Biochemist: The target is shikimate kinase from Bacteroidota: MGLTFYIGFMGCGKSTLGRLHAAEQGKRFVDLDAVFLQETGKTPAIYLTHKGEPAFRKEEQKVLHKTVAQWMADGRPAQIIACGGGTPCFFDNLQFMKEHGHVVFIDTPLATILDRLMRQPERWPLAQKQAPQILYKERRKWYEQAHERLVP

The starting minibinder is: MSLDELLIMLVKAIMSGKAEDMRAALEQMKKELEALGEPTESVDSSIARVDSGSVDERRDAGDPAYDQVSEARFRRAQ

Structure prediction before any mutation:
Amino acid sequence: MGLTFYIGFMGCGKSTLGRLHAAEQGKRFVDLDAVFLQETGKTPAIYLTHKGEPAFRKEEQKVLHKTVAQWMADGRPAQIIACGGGTPCFFDNLQFMKEHGHVVFIDTPLATILDRLMRQPERWPLAQKQAPQILYKERRKWYEQAHERLVP
Amino acid sequence: MSLDELLIMLVKAIMSGKAEDMRAALEQMKKELEALGEPTESVDSSIARVDSGSVDERRDAGDPAYDQVSEARFRRAQ
């Protein structure tokens, strides 16, 4: 039994690959963004826009902790958690993940990510404030600290 | 077809971006859930979205049909 976290930039395919791998391996799959919506009544994008980033990151950390606490309460089943693109980059969240499970960086090529974001720009509310390439470079330092790198 | 196989089929259909593949996967999921006596509301909603042309098949967003089938899988694997 064990917990695996999928991390990586927005558009890297964490949720799609996580669902595929969980089904193939007989594991549970949890998407933190779905838990966030369930807990707050708002998607991460809407919450960020309405409440601002400091409030959003505090709530995201609470959701992360609650999801792991629920996993423990459920008997620690084999489970993959897909995290938001910024989740490992704030507070001690990455260390928290590493303490509770195996962290996998989904290392999709940036060109592929940018193509995906161009097709669905509404999925990236921060892209209107900062170029995705710049944010990716800043965040890659966090993703590279994962236990494992997976190139799709 | 097992619930695991249906989940894989749906994810691969989403990755393909073909509405026909999505519809086929969702119809099989509906049939299997009905045979098991499980609710089908999320699968029905997903079928309606595919039929209306509002589904982006290459989207990384979750699909409620996956969650409904996955939940049934866990309850029955006890």

All structures and outcomes here come from computation, not experiment.

If the binder acquires I8->A + M9->L, which way does binding move?

Structural biologist: Sharply downward, the prediction says. Binder I8 rests against target L20, A23 and E24, while M9 has no stable contact. The mutant cannot be placed reliably, perhaps because alanine is too small to cover that patch.

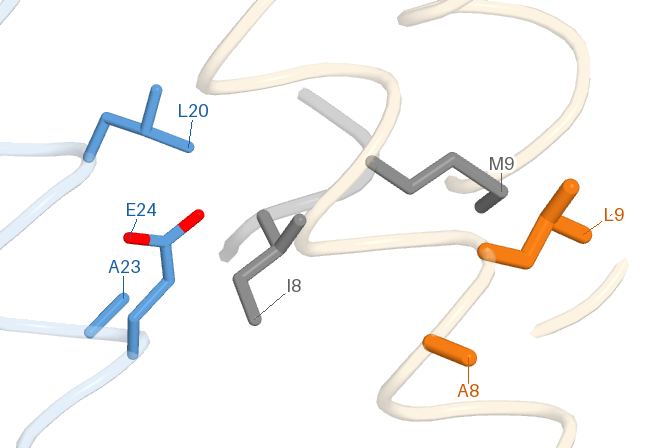
I8->A + M9->L overlaid on the parent's pose, with old side chains gray, new ones orange, and target L20, A23 and E24 blue. These views use one predicted model apiece and draw its polar contacts as dashes; the text counts only contacts that most of the models share.

Biochemist: Is the binder worse after D4->Q + I8->V than its parent, the best design so far?

Structural biologist: Yes, predicted binding is far worse, with no dependable pose. Binder D4 only grazes target A23, so I suspect the trimming of I8, though the two mutations aren't separated.

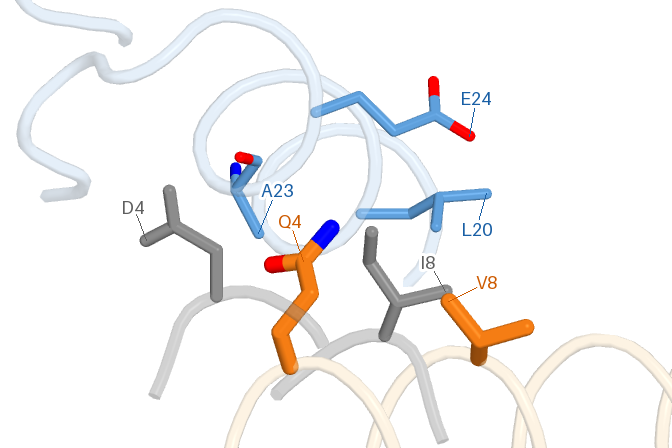
D4->Q + I8->V beside target L20, A23 and E24.

Biochemist: With D4->A + R59->K, does it hold on any differently?

Structural biologist: Yes, it is expected to lose much of its hold. In the parent, R59 lies against target Q120. Lysine keeps the charge, but without a trustworthy complex I cannot blame either mutation.

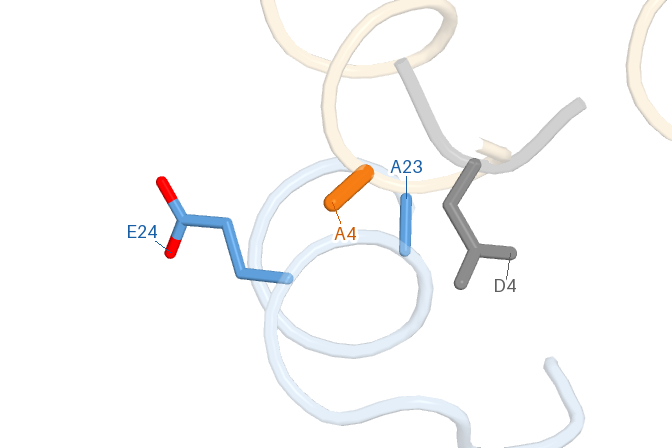
D4->A overlaid on the parent's pose, near target A23 and E24.

Biochemist: Where would R59->K + R73->E take binding?

Structural biologist: Far down, by prediction. Binder R73 hydrogen-bonds to the backbone of target K27, and glutamate's side chain cannot donate such a bond. That may matter, but the pose is uncertain and R59 changes too.

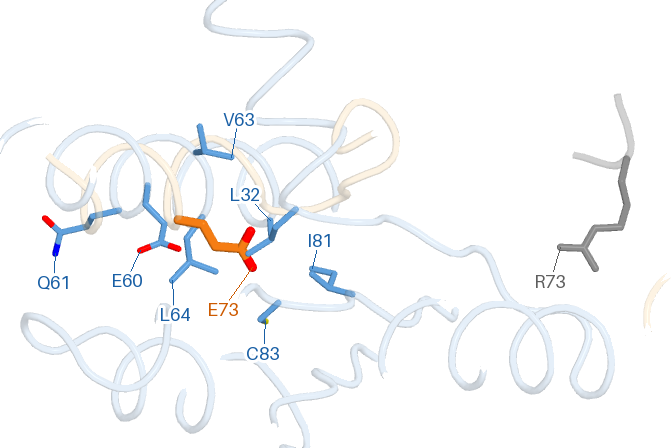
R73->E overlaid on the parent's pose, with target residues including L32, E60 and Q61.

Biochemist: Does L7->V + Y66->L make a worse binder?

Structural biologist: Yes, a much worse one in the model, with no settled pose. Binder L7 touches target A23, while Y66 sits against target R19 and F29 and hydrogen-bonds to R19's backbone. The smaller replacements plausibly reach less, and leucine has no hydroxyl.

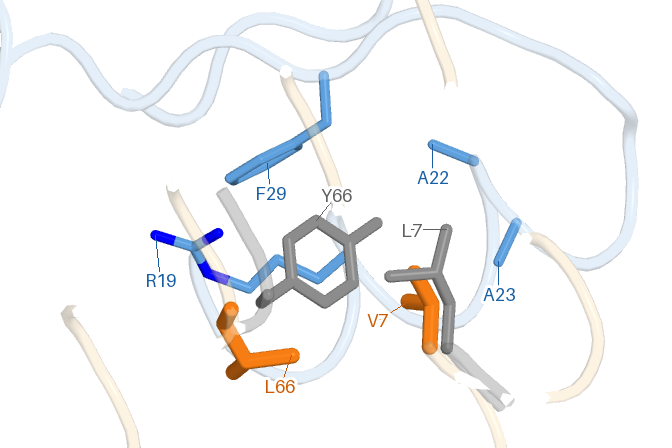
L7->V + Y66->L with target R19, A22, A23 and F29.

Biochemist: Does swapping in D4->Q + P64->A change the hold?

Structural biologist: Yes, the predicted hold is far better, and this becomes the parent. Longer, neutral Q4 hydrogen-bonds to the backbone of target A23 and E24, where aspartate hardly reached. Position 64 has no steady contact either way, but removing proline may regularize helix 4. Neighbouring D63 gains a salt bridge to target R19, although L7 and I8 lose some packing. Either mutation could be responsible.

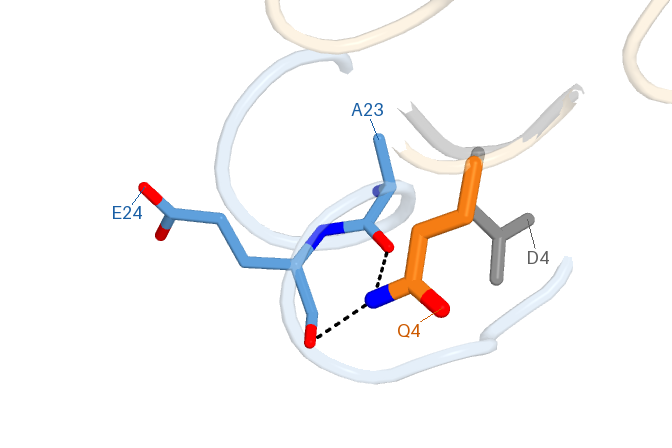
D4->Q beside target A23 and E24.

Biochemist: If this parent acquires R59->I + E71->D, where does binding go?

Structural biologist: Probably nowhere; the prediction stays flat. Binder position 59 loses a hydrogen bond to target T16, but also stops putting positive charge beside target R123, so the effects may cancel. Shorter D71 loses E71's salt bridge to target R28.

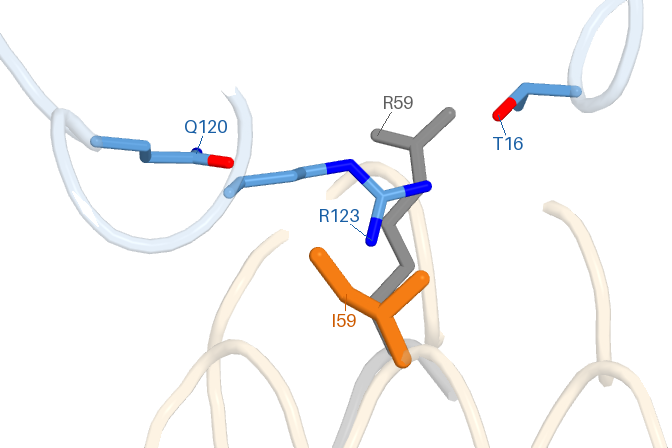
R59->I with target T16, Q120 and R123.

Biochemist: Is S16->E + A25->V worse than the parent?

Structural biologist: No, it is predicted to bind better, and both mutations carry forward. Neither binder position steadily contacts the target, before or after, so the effect is presumably indirect. Elsewhere, K12 now meets target L20 and D60 pairs with target R123, while E71 loses its bridge.

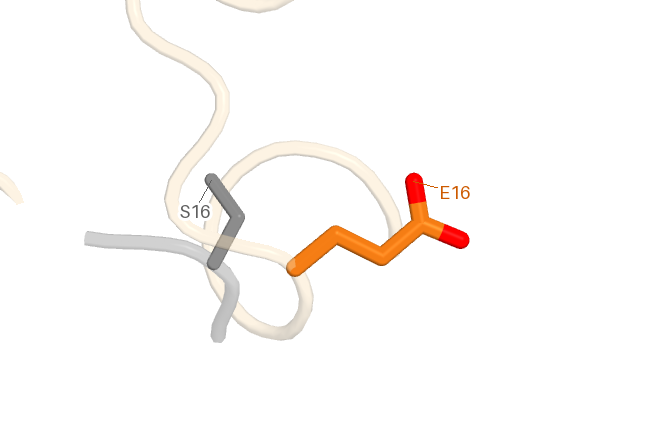
S16->E, with no target residue near enough to draw.

Biochemist: Does the Y66->W + F74->A design grip differently?

Structural biologist: Not really, in the model, so the parent stays. Tryptophan loses tyrosine's backbone hydrogen bonds to target R19 and A23 but covers both residues, plus F29. A74 gives up target R28, while R73 gains a bond to target A23's backbone. Those gains may offset the losses.

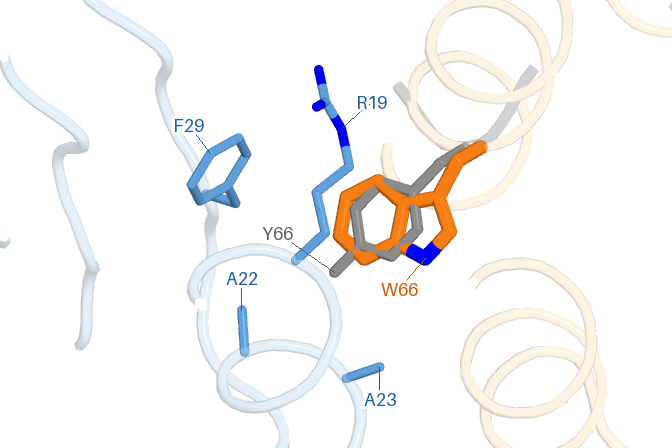
Y66->W with target R19, A22, A23 and F29.

Biochemist: Which direction does binding take with R59->E + D63->E?

Structural biologist: Neither, as computed, and the parent stands. E63 preserves D63's salt bridge to target R19. E59 removes a like-charge pairing with target R123 but only brushes it; binder D56 bridges to it instead, without evident net benefit.

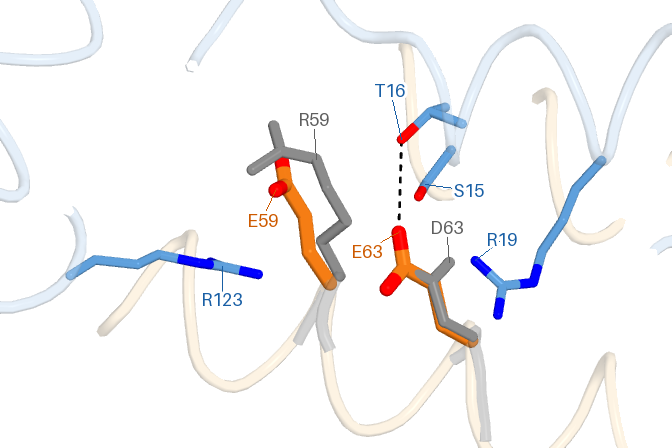
R59->E + D63->E with target S15, T16, R19 and R123.

Biochemist: Is the binder worse after D56->K + D63->Y?

Structural biologist: Yes, predicted binding is worse. Y63 still touches target R19 and hydrogen-bonds to target T16, but cannot keep aspartate's salt bridge. Position 56 shifts from target Q120 to E122, and D60 loses its bridge to target R123. The missing charge pairs are a plausible cause.

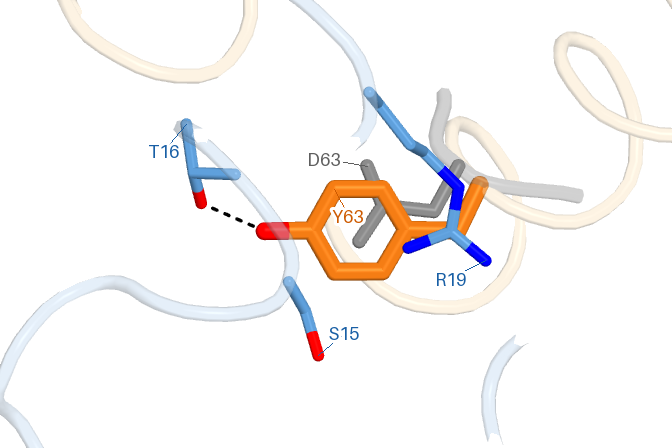
D63->Y with target S15, T16 and R19.

Biochemist: Would V11->L + D67->G alter its hold?

Structural biologist: Yes, the modelled hold is far weaker. L11 touches target R19 and L20 as valine does, but G67 forfeits a salt bridge to that arginine, and Y66 loses target A23. Glycine may also loosen the helix, or leucine may crowd the interface.

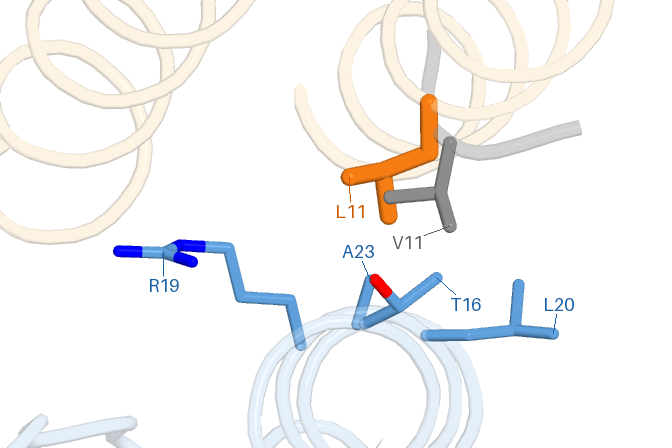
V11->L with target T16, R19, L20 and A23.

Biochemist: Suppose the parent acquires L7->I + R73->Q. Which way then?

Structural biologist: Steeply down, by prediction. I7 makes fuller contact with target A23, while Q73 loses arginine's light touch on target G26 and K27. Those small changes explain little; the cost may lie elsewhere, as D60 loses its bridge and Y66 leaves target A23.

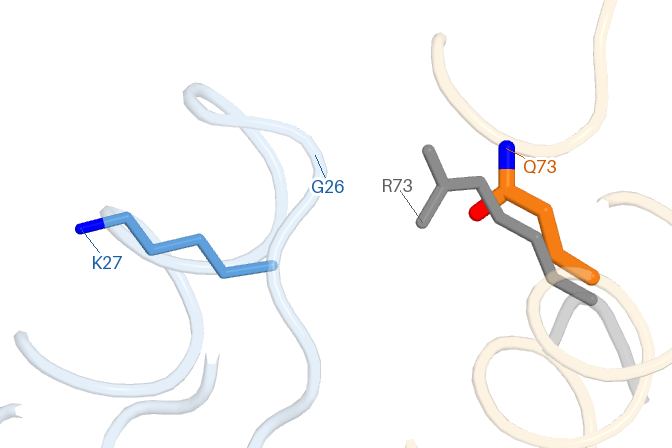
R73->Q near target G26 and K27.

Biochemist: Does D56->S + F74->R bind worse than the parent?

Structural biologist: No, it is predicted to bind about equally, and isn't kept. R74 lies against target R28 as phenylalanine does, despite their like charges. Position 56 moves from target Q120 to R123, and D60's bridge goes. New hydrogen bonds from binder R59 and R73 may compensate.

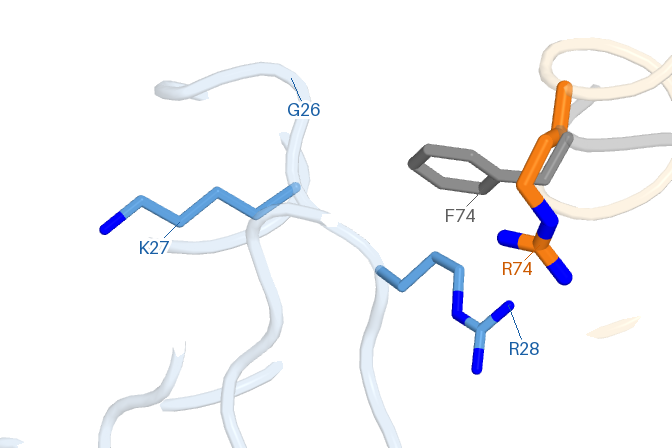
F74->R with target G26, K27 and R28.

Biochemist: If we swap in D56->Q + F74->L, is the hold different?

Structural biologist: Yes, it is expected to hold better, and becomes the parent. Q56 trades contact with target Q120 for a hydrogen bond to target R123, and L74 extends from target R28 onto G26 and K27. D60's bridge goes and R59 and R73 gain bonds, just as in the previous design, so the advantage plausibly comes from glutamine's reach, leucine's uncharged fit, or both.

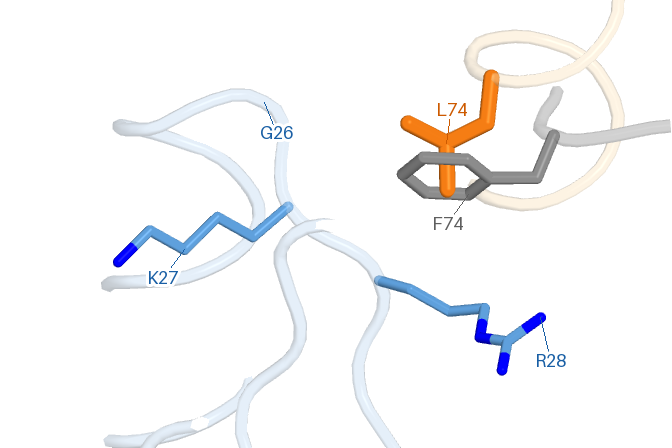
F74->L with target G26, K27 and R28.

Biochemist: Where does binding move with I8->Y + R73->K?

Structural biologist: A long way down, in the prediction. Y8 keeps isoleucine's contacts with target L20 and E24, but K73 loses the backbone bond to target A23, and L7 and L74 shed some packing. Tyrosine's bulk or lysine's shorter reach could be responsible.

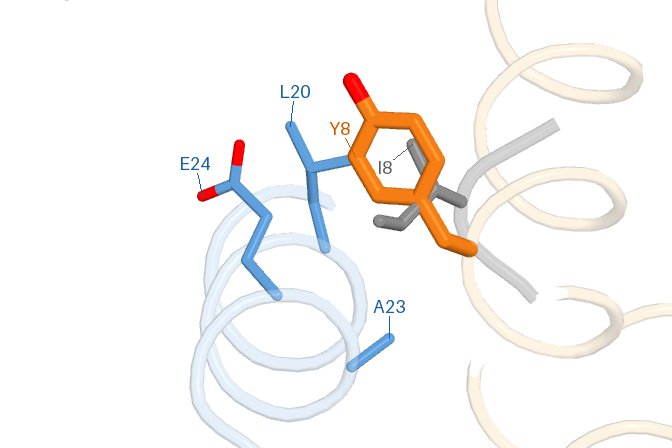
I8->Y with target L20, A23 and E24.

Biochemist: Is I8->M + Y66->D a worse binder?

Structural biologist: Yes, far worse as modelled, and no reliable pose emerges. Aspartate removes the ring covering target R19 and A23, while flexible methionine replaces the branched side chain on target L20 and E24. Either could undermine the fit.

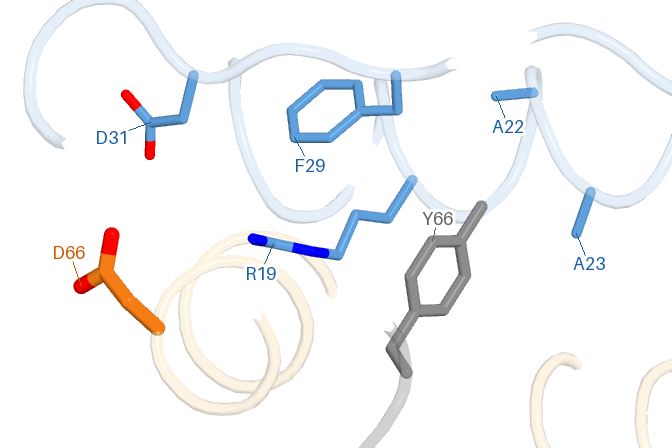
Y66->D overlaid on the parent's pose, near target R19, A23 and F29.

Biochemist: Does V11->H + D63->E hold on any differently?

Structural biologist: Yes, its predicted hold is much poorer, and its placement unclear. D63->E, opposite target R19, is tolerated in an earlier pairing, so suspicion falls on histidine. It is probably too large and polar for valine's place among target T16, R19 and L20.

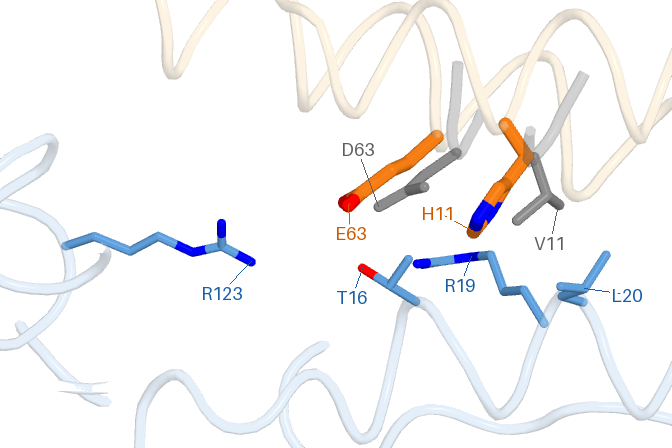
V11->H + D63->E with target T16, R19, L20 and R123.

Biochemist: And which way with M15->H + R59->K?

Structural biologist: Predicted binding stays level, so the parent remains. H15 rests on target T16 as methionine does. K59 loses arginine's hydrogen bond to that threonine and lies against target R123, near R19 too; the contacts don't explain why those like charges are tolerated.

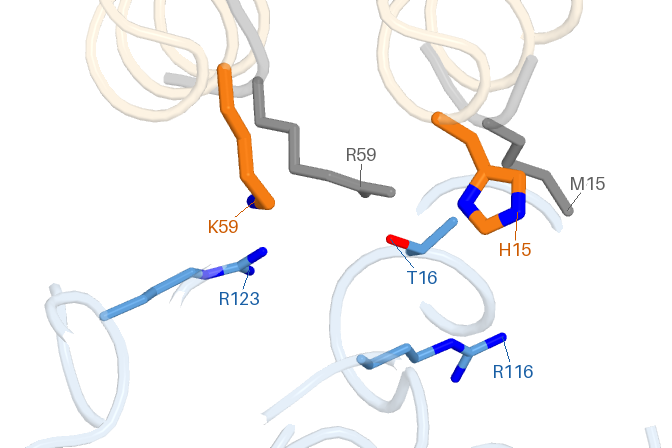
M15->H + R59->K with target T16, R116 and R123.

Biochemist: Which design is best overall?

Structural biologist: The one carrying D4->Q + S16->E + A25->V + D56->Q + P64->A + F74->L, predicted to bind far better than the start, with a confidently modelled interface: MSLQELLIMLVKAIMEGKAEDMRAVLEQMKKELEALGEPTESVDSSIARVDSGSVQERRDAGDAAYDQVSEARLRRAQ

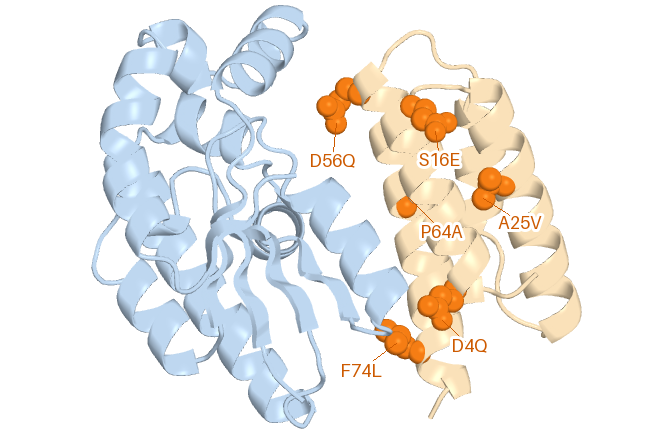
The final complex, target pale blue and binder pale orange, with side chains that differ from the start as orange spheres.

Biochemist: So what does this target want from a binder?

Structural biologist: Mutations come in pairs here, so single-position preferences are inferences. On binder helix 1, the predictions favor aliphatic L7, I8 and V11 against the target helix spanning T16 to E24, with Q4 bonding to its backbone.

On helix 4, they favor acids at 63 and 67 for target R19, an aromatic ring at 66, and arginine at 73 to reach the target backbone. They also favor glutamine at 56 for target R123, leucine at 74 against target G26 to R28, and alanine over proline at 64. Binder positions 15, 59 and 71 look more forgiving.

They argue against resizing I8, enlarging V11, removing the ring at 66, replacing R73, or neutralizing either acid that faces target R19.